# Mutating a nanobody against a DUF2249 protein

The target, a DUF2249 domain-containing protein from unclassified Gammaproteobacteria: MRAKEITLDACDLEPPEPYELATAALKNLQPGEYVRLLIPRQPRILYPWLAEHSFMATTRRINDELFEIFIWAGHDTDTGSEINHMLK

The starting nanobody: EVQLQESGGGLVQAGGSLRLSCAASGRTSSIFAMGWFRQAPGKEREFVAEILLSDGFKYYADSVKGRFTISRDNAKNTVYLQMNSLKPEDTAVYYCAADRNFYGDVDYWGQGTQVTVSS

The predicted pose of the binder on its target:
């Protein structure tokens, strides 16, 4: 099964828009979907929110000004396995 | 362009309670989150609690969960820290902090208020 990516590019967005877009997309996340968030710095305030709402995340630094954050529902273990395999 | 003023610090016995307040003034529309850090003598400043002004999401350091509660009054741009079941280990200078975005960098600091918990 191939998980479906929902890409959110927040690199040019002003607060609070990156937080609001990410959390809205995650609240509507369906089985087999994951979010790929593009952002210029690590969103350290988002990580406690993810933990509270039972989301898992893996962060990949692309360069000094670009991060990719892959976010999926913790109970969706198939999607999580696909993401972890893709990022090897 | 944002000023933060803490109040409510003092001396309290272990097991007691104290409520800290932080009032923000200036260009407060730029504030994304407000919260509290603390610094004990000889230690680094550490995170305590934070609340997001957009939706009220709150989170805490593990050491204070269940004992401390952060809350807000958006009409006054004021946040509060209710500290219950205080321990001598909670003794520190408590600093109000404000962030303009969700990256976790503190953009503005208050001057600090002393909390001393006697055994």

The target site spans helical residues, including Pro18, Tyr19, Arg44, Ile45, Leu46, Pro48 and Trp49, the strand residue Ile39, and loop residues Pro15, Pro16 and Pro40 to Pro43. Numbering runs sequentially along each chain, without an antibody scheme. All structures here are computed models, and all binding outcomes are predictions drawn from them.

Each step mutates the nanobody's best design so far and is compared with that design.

## Step 1: Leu52→Trp and Tyr59→Leu

What happens when CDR2 gains one aromatic ring and loses another?

Result: Predicted binding is far weaker. Originally, Leu52 rests against the target's Tyr19 and Ile45, and Tyr59 against its Ile45 and Pro48. The variant cannot be placed reliably on the target, so its contacts are unknown, and neither mutation can be singled out.

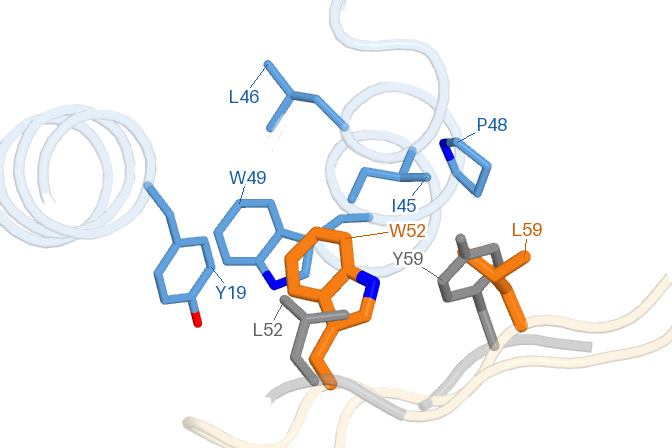
Leu52→Trp and Tyr59→Leu near target Tyr19, Ile45 and Pro48, with old side chains gray, new ones orange and target residues blue. These views use one predicted model apiece and draw its polar contacts as dashes; the text follows the consensus of the predictions, so the two can differ.

## Step 2: Asp55→Glu

How does a longer acid fare in CDR2?

Result: The calculation strongly disfavors it. Like aspartate, glutamate hydrogen-bonds to and packs against target Tyr19. However, binder Phe102 loses its backbone hydrogen bond to target Arg44 and its packing on Ile45. The extra length may shift the whole nanobody.

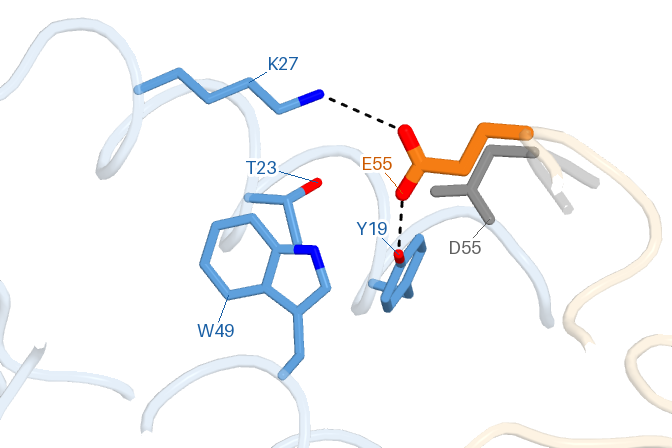
Asp55→Glu with target Tyr19, Thr23, Lys27 and Trp49.

## Step 3: Phe102→Ala

What if this CDR3 ring shrinks to a methyl group?

Result: The mutation is expected to hurt badly. Phenylalanine touches target Pro18, Tyr19, Ile39, Pro43, Ile45 and Leu46, and its backbone hydrogen-bonds to those of Arg44 and Ile45. Alanine retains only the Arg44 bond and Ile45 packing. Although binder Tyr103 now reaches target Pro43, the hydrophobic pocket is probably left underfilled.

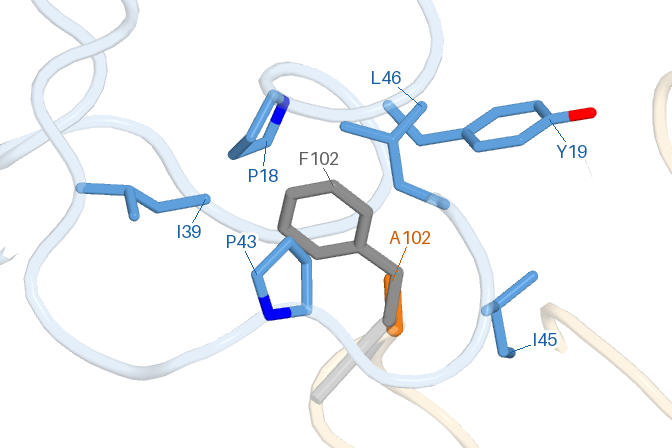
Phe102→Ala among target Pro18, Tyr19, Ile39, Pro43, Ile45 and Leu46.

## Step 4: Arg100→Val

What does exchanging a CDR3 charge for a short, branched side chain do?

Result: This variant is expected to be a much weaker binder. Arginine only grazes target Pro15, and valine only grazes Ile45, while binder Phe102 stops packing on target Ile45. Direct contacts explain little; arginine may support the loop's shape.

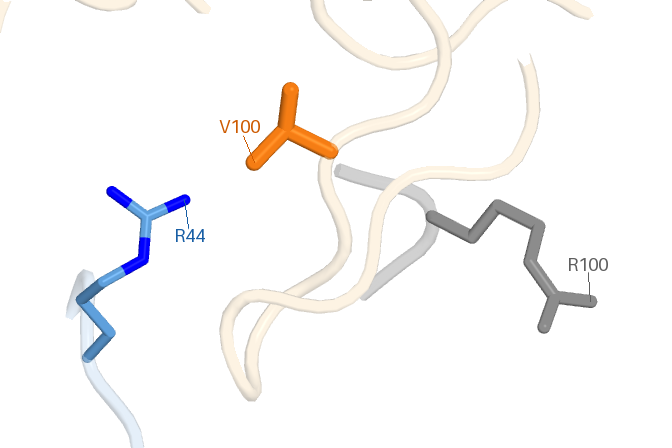
Arg100→Val with target Arg44.

## Step 5: Leu52→Val and Phe102→Val

How do smaller hydrophobic residues in CDR2 and CDR3 fare together?

Result: The calculation favors the pair, and both are carried forward. Val52 keeps target Tyr19 but releases Ile45, which binder Asp99 now touches. Val102 gives up target Pro18 and Ile39, yet keeps Tyr19, Pro43, Ile45, Leu46 and both backbone bonds. The smaller residues may let the loops settle more comfortably, though their separate effects are unknown.

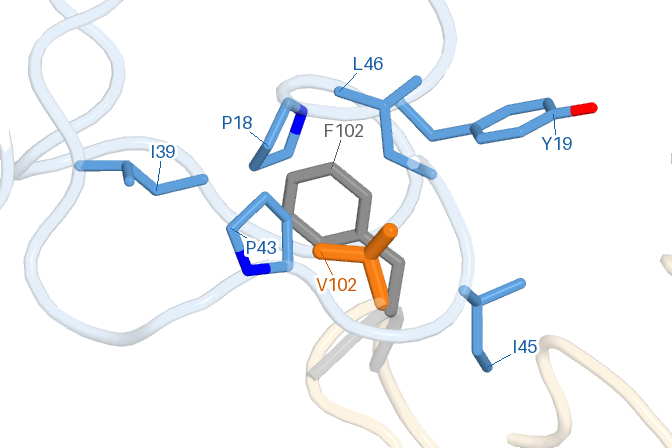
Phe102→Val among target Pro18, Tyr19, Ile39, Pro43, Ile45 and Leu46.

## Step 6: Phe57→Gly and Tyr103→Phe

What follows from removing a CDR2 side chain and a CDR3 hydroxyl?

Result: The combination is predicted to be highly deleterious. Beforehand, Phe57 covers target Pro48, Trp49, Glu52 and His53, while Tyr103 lies against Ile39, Pro40 and Arg41. No dependable complex emerges for the variant. Losing an entire ring is a plausible cause, but the hydroxyl may matter too.

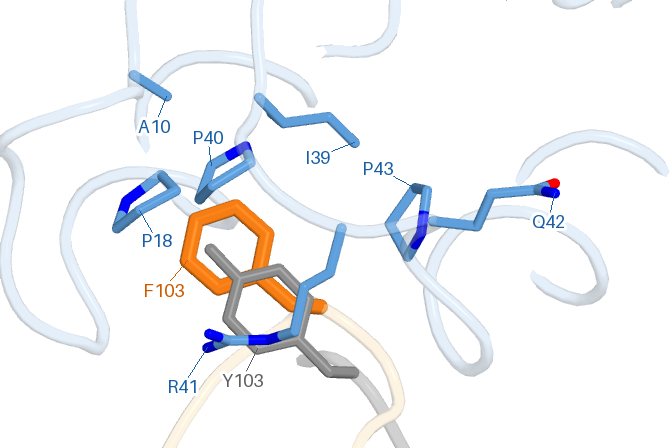
Tyr103→Phe with target Ile39, Pro40, Arg41 and nearby residues.

## Step 7: Tyr59→Met and Tyr103→Trp

What about a flexible chain in CDR2 and a larger ring in CDR3?

Result: Predicted binding becomes much weaker. Met59 preserves tyrosine's contacts with target Ile45 and Pro48. Trp103 keeps target Ile39, Pro40 and Arg41, adding Pro18 and a backbone hydrogen bond to Arg44. These contacts do not explain the decline, a reminder that touching more need not mean fitting better.

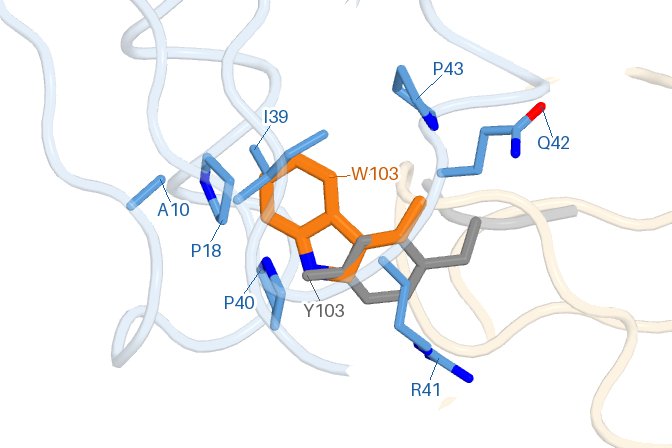
Tyr103→Trp with target Pro18, Ile39, Pro40, Arg41 and nearby residues.

## Step 8: Val102→Gln and Tyr103→Ile

How do an amide and a branched hydrocarbon fare side by side in CDR3?

Result: Together they are heavily disfavored by the calculation. Gln102 touches target Pro18, Tyr19 and Pro43 and hydrogen-bonds to Tyr19's backbone, but loses the Arg44 and Ile45 backbone bonds and the Ile45 and Leu46 packing. Ile103 keeps only target Arg41, and binder Asp99 leaves target Ile45. One new bond seems poor compensation, whichever mutation is responsible.

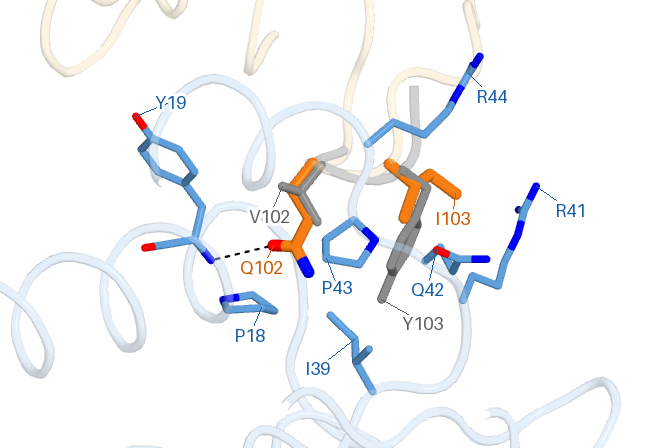
Val102→Gln and Tyr103→Ile with target Tyr19, Arg41, Pro43, Arg44 and nearby residues.

## Step 9: Arg100→Asn

What does a small, neutral, polar residue do at this CDR3 position?

Result: It is expected to hurt considerably. Arginine's faint contact with target Pro15 disappears, and asparagine makes no lasting one. Binder Asp99 also loses target Ile45, and Val102 loses target Leu46. As with valine at position 100, neighbors suffer, suggesting that arginine helps organize CDR3.

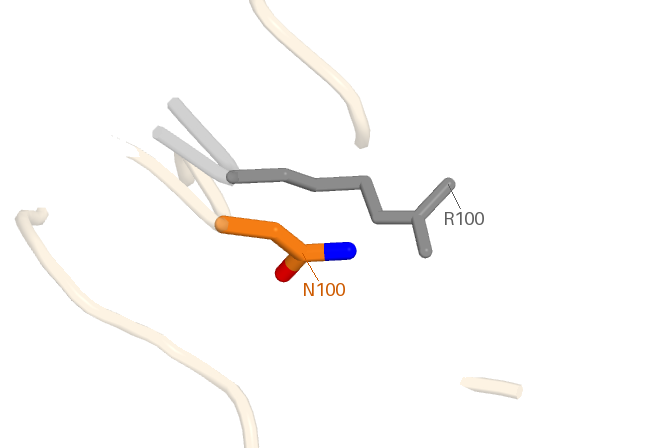
Arg100→Asn, with no target residue close enough to be drawn.

## Step 10: Asp105→Val

What happens when a CDR3 acid becomes hydrophobic?

Result: A weaker binder is expected. Aspartate forms a salt bridge with target Arg41, whereas valine has no persistent target contact. Losing that charge pairing is the likely cost.

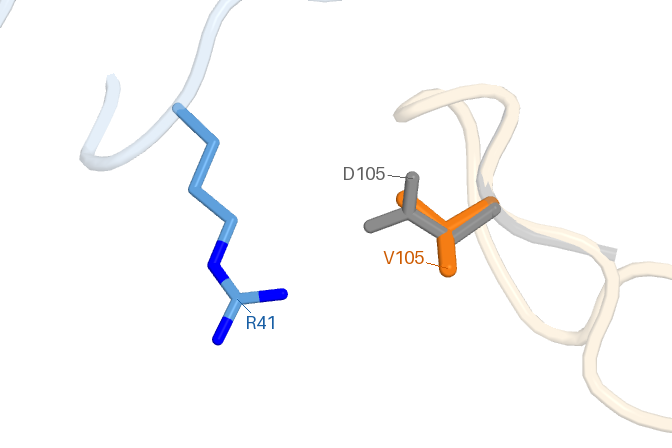
Asp105→Val with target Arg41.

## Step 11: Asn101→Asp

How does adding a negative charge to CDR3, with little change in shape, play out?

Result: The mutation is predicted to be beneficial and joins the best design so far. Both residues pack on target Pro15, so contacts alone do not account for the gain. Attraction to nearby target Arg41 may contribute, although no salt bridge from Asp101 appears in this model.

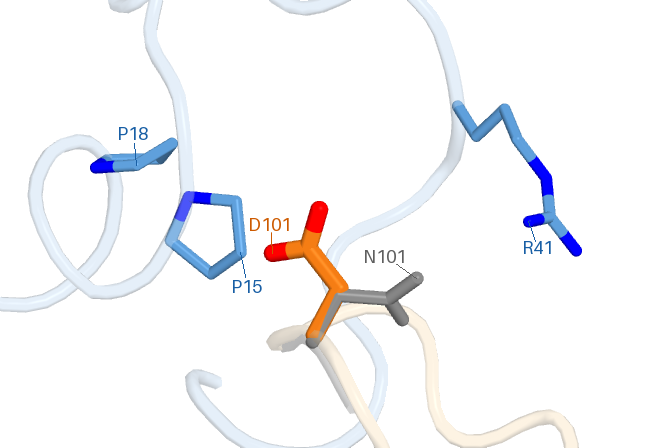
Asn101→Asp with target Pro15, Pro18 and Arg41.

## Step 12: Phe32→Met and Val52→Glu

What if CDR1 loses a ring while CDR2 gains a charge?

Result: Predicted binding is much weaker. Before the mutations, Phe32 sits against target Pro16, Tyr19 and Ile45, and Val52 against Tyr19. The variant's position on the target is too uncertain to interpret. Either losing the ring or placing an acid beside this largely nonpolar patch could be costly.

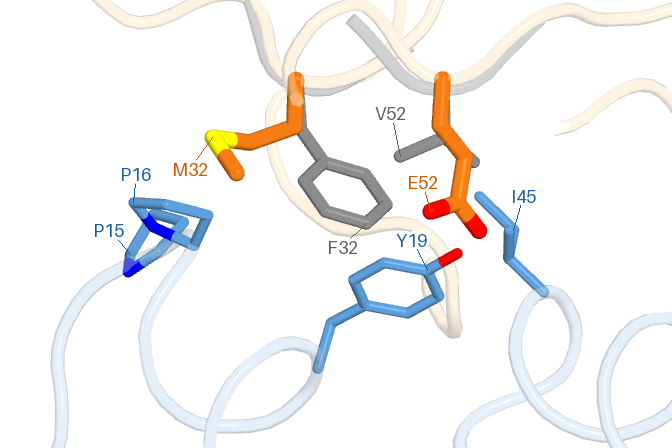
Phe32→Met and Val52→Glu laid onto the earlier design's pose, with target Pro15, Pro16, Tyr19 and Ile45.

## Step 13: Ser54→Val

What comes of making a small polar CDR2 residue hydrophobic?

Result: Predicted binding is stronger, and Val54 is kept. Serine merely brushes target Tyr19 and Glu20; valine packs against Pro16 and Tyr19, whose rings plausibly suit its methyl groups. Binder Asp101 also gains a salt bridge to target Arg41.

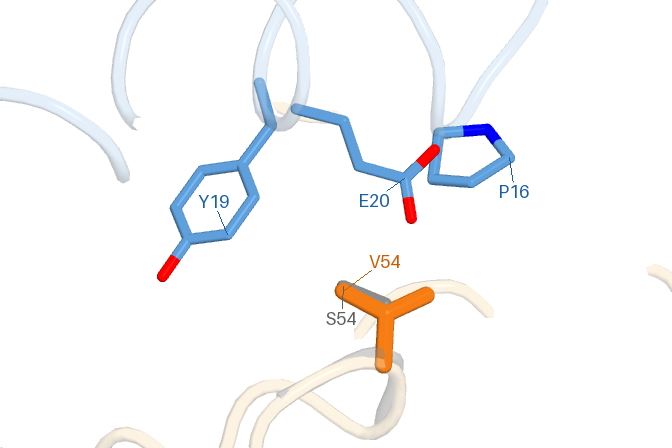
Ser54→Val with target Pro16, Tyr19 and Glu20.

## Step 14: Tyr103→Glu

How does another acid fare in CDR3?

Result: The calculation disfavors it. Glutamate keeps tyrosine's contacts with target Ile39, Pro40 and Arg41 and adds a salt bridge to Arg41, while binder Gly104 gains a backbone bond to target Gln42. But binder Asp101 and Asp105 both lose their Arg41 bridges, and Val102 loses target Pro43. The acids appear to compete for one partner.

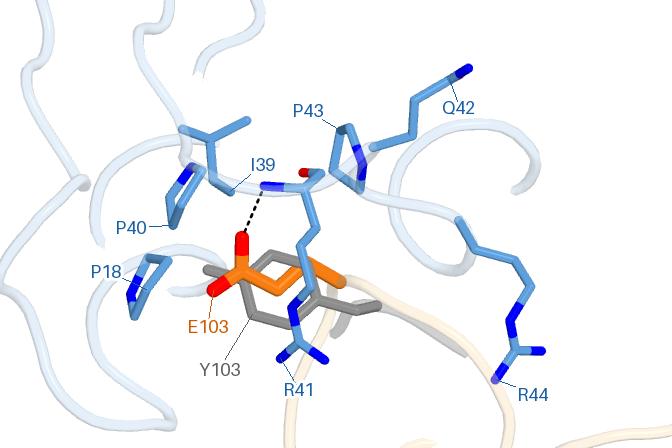
Tyr103→Glu with target Ile39, Pro40, Arg41, Gln42 and nearby residues.

## Step 15: Val102→Thr

What does swapping a methyl for a hydroxyl do in CDR3?

Result: The effect is predicted to be strongly deleterious. Threonine keeps both backbone bonds and adds a hydrogen bond to target Leu46's backbone, but packs only on Pro43, losing Tyr19, Ile45 and Leu46. Binder Tyr103 gains target Pro18 and Pro43, while Tyr59 loses target Ile45 and Asp105 loses its salt bridge. With size nearly unchanged, polarity is the likely problem.

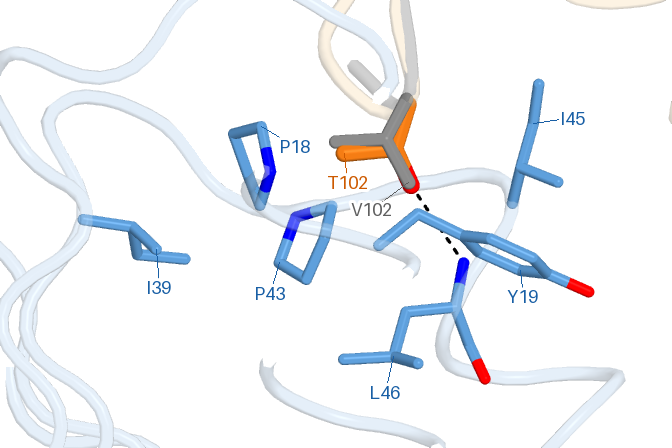
Val102→Thr among target Pro18, Tyr19, Ile39, Pro43, Ile45 and Leu46.

## Step 16: Asp101→Pro

What if the CDR3 backbone is stiffened?

Result: The variant is expected to bind far more weakly. Aspartate packs on target Pro15 and pairs with Arg41; with proline, no trustworthy arrangement is found. Proline removes the charge and may distort the backbone beside binder Val102.

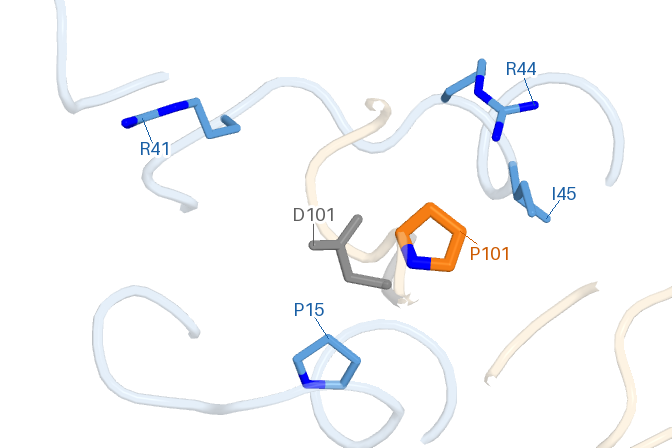
Asp101→Pro with target Pro15, Arg41, Arg44 and Ile45.

## The final design

The best design overall carries Leu52→Val, Ser54→Val, Asn101→Asp and Phe102→Val. Its predicted binding is far stronger than the starting nanobody's, and its interface is modeled with confidence.

Its sequence: EVQLQESGGGLVQAGGSLRLSCAASGRTSSIFAMGWFRQAPGKEREFVAEIVLVDGFKYYADSVKGRFTISRDNAKNTVYLQMNSLKPEDTAVYYCAADRDVYGDVDYWGQGTQVTVSS

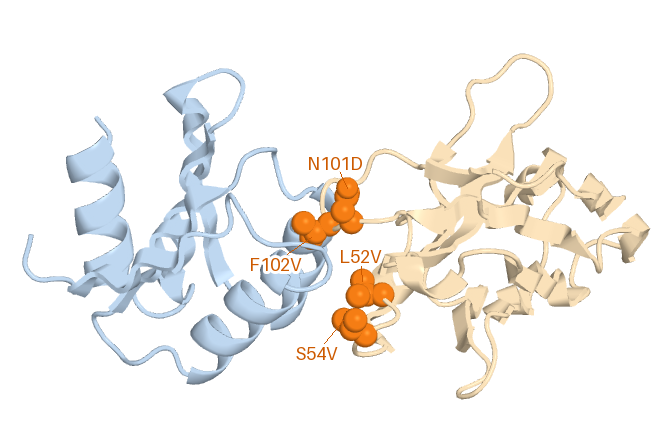
The final complex, with the target pale blue, the binder pale orange and side chains that differ from the start as orange spheres.

## What does this target want from a binder?

The predictions favor a nonpolar residue at binder position 102, packed among target Tyr19, Pro43, Ile45 and Leu46, with backbone bonds to Arg44 and Ile45. Valine serves in the best design, alongside Val52; alanine appears too small and threonine too polar.

Around target Tyr19, they favor hydrophobic cover from binder Phe32, Val52 and Val54, plus a hydrogen bond from the short acid Asp55. Binder Phe57 and Tyr59 cover the helix around target Pro48, and Tyr103 covers Ile39 to Arg41. Every variant replacing one of these aromatic residues fares worse, though mostly in paired mutations that leave the cause open.

Target Arg41 is best matched by binder Asp101 and Asp105, without a third acid at 103. The calculations also argue against lengthening Asp55, putting proline at 101, or replacing Arg100, which seems to matter despite scarcely meeting the target.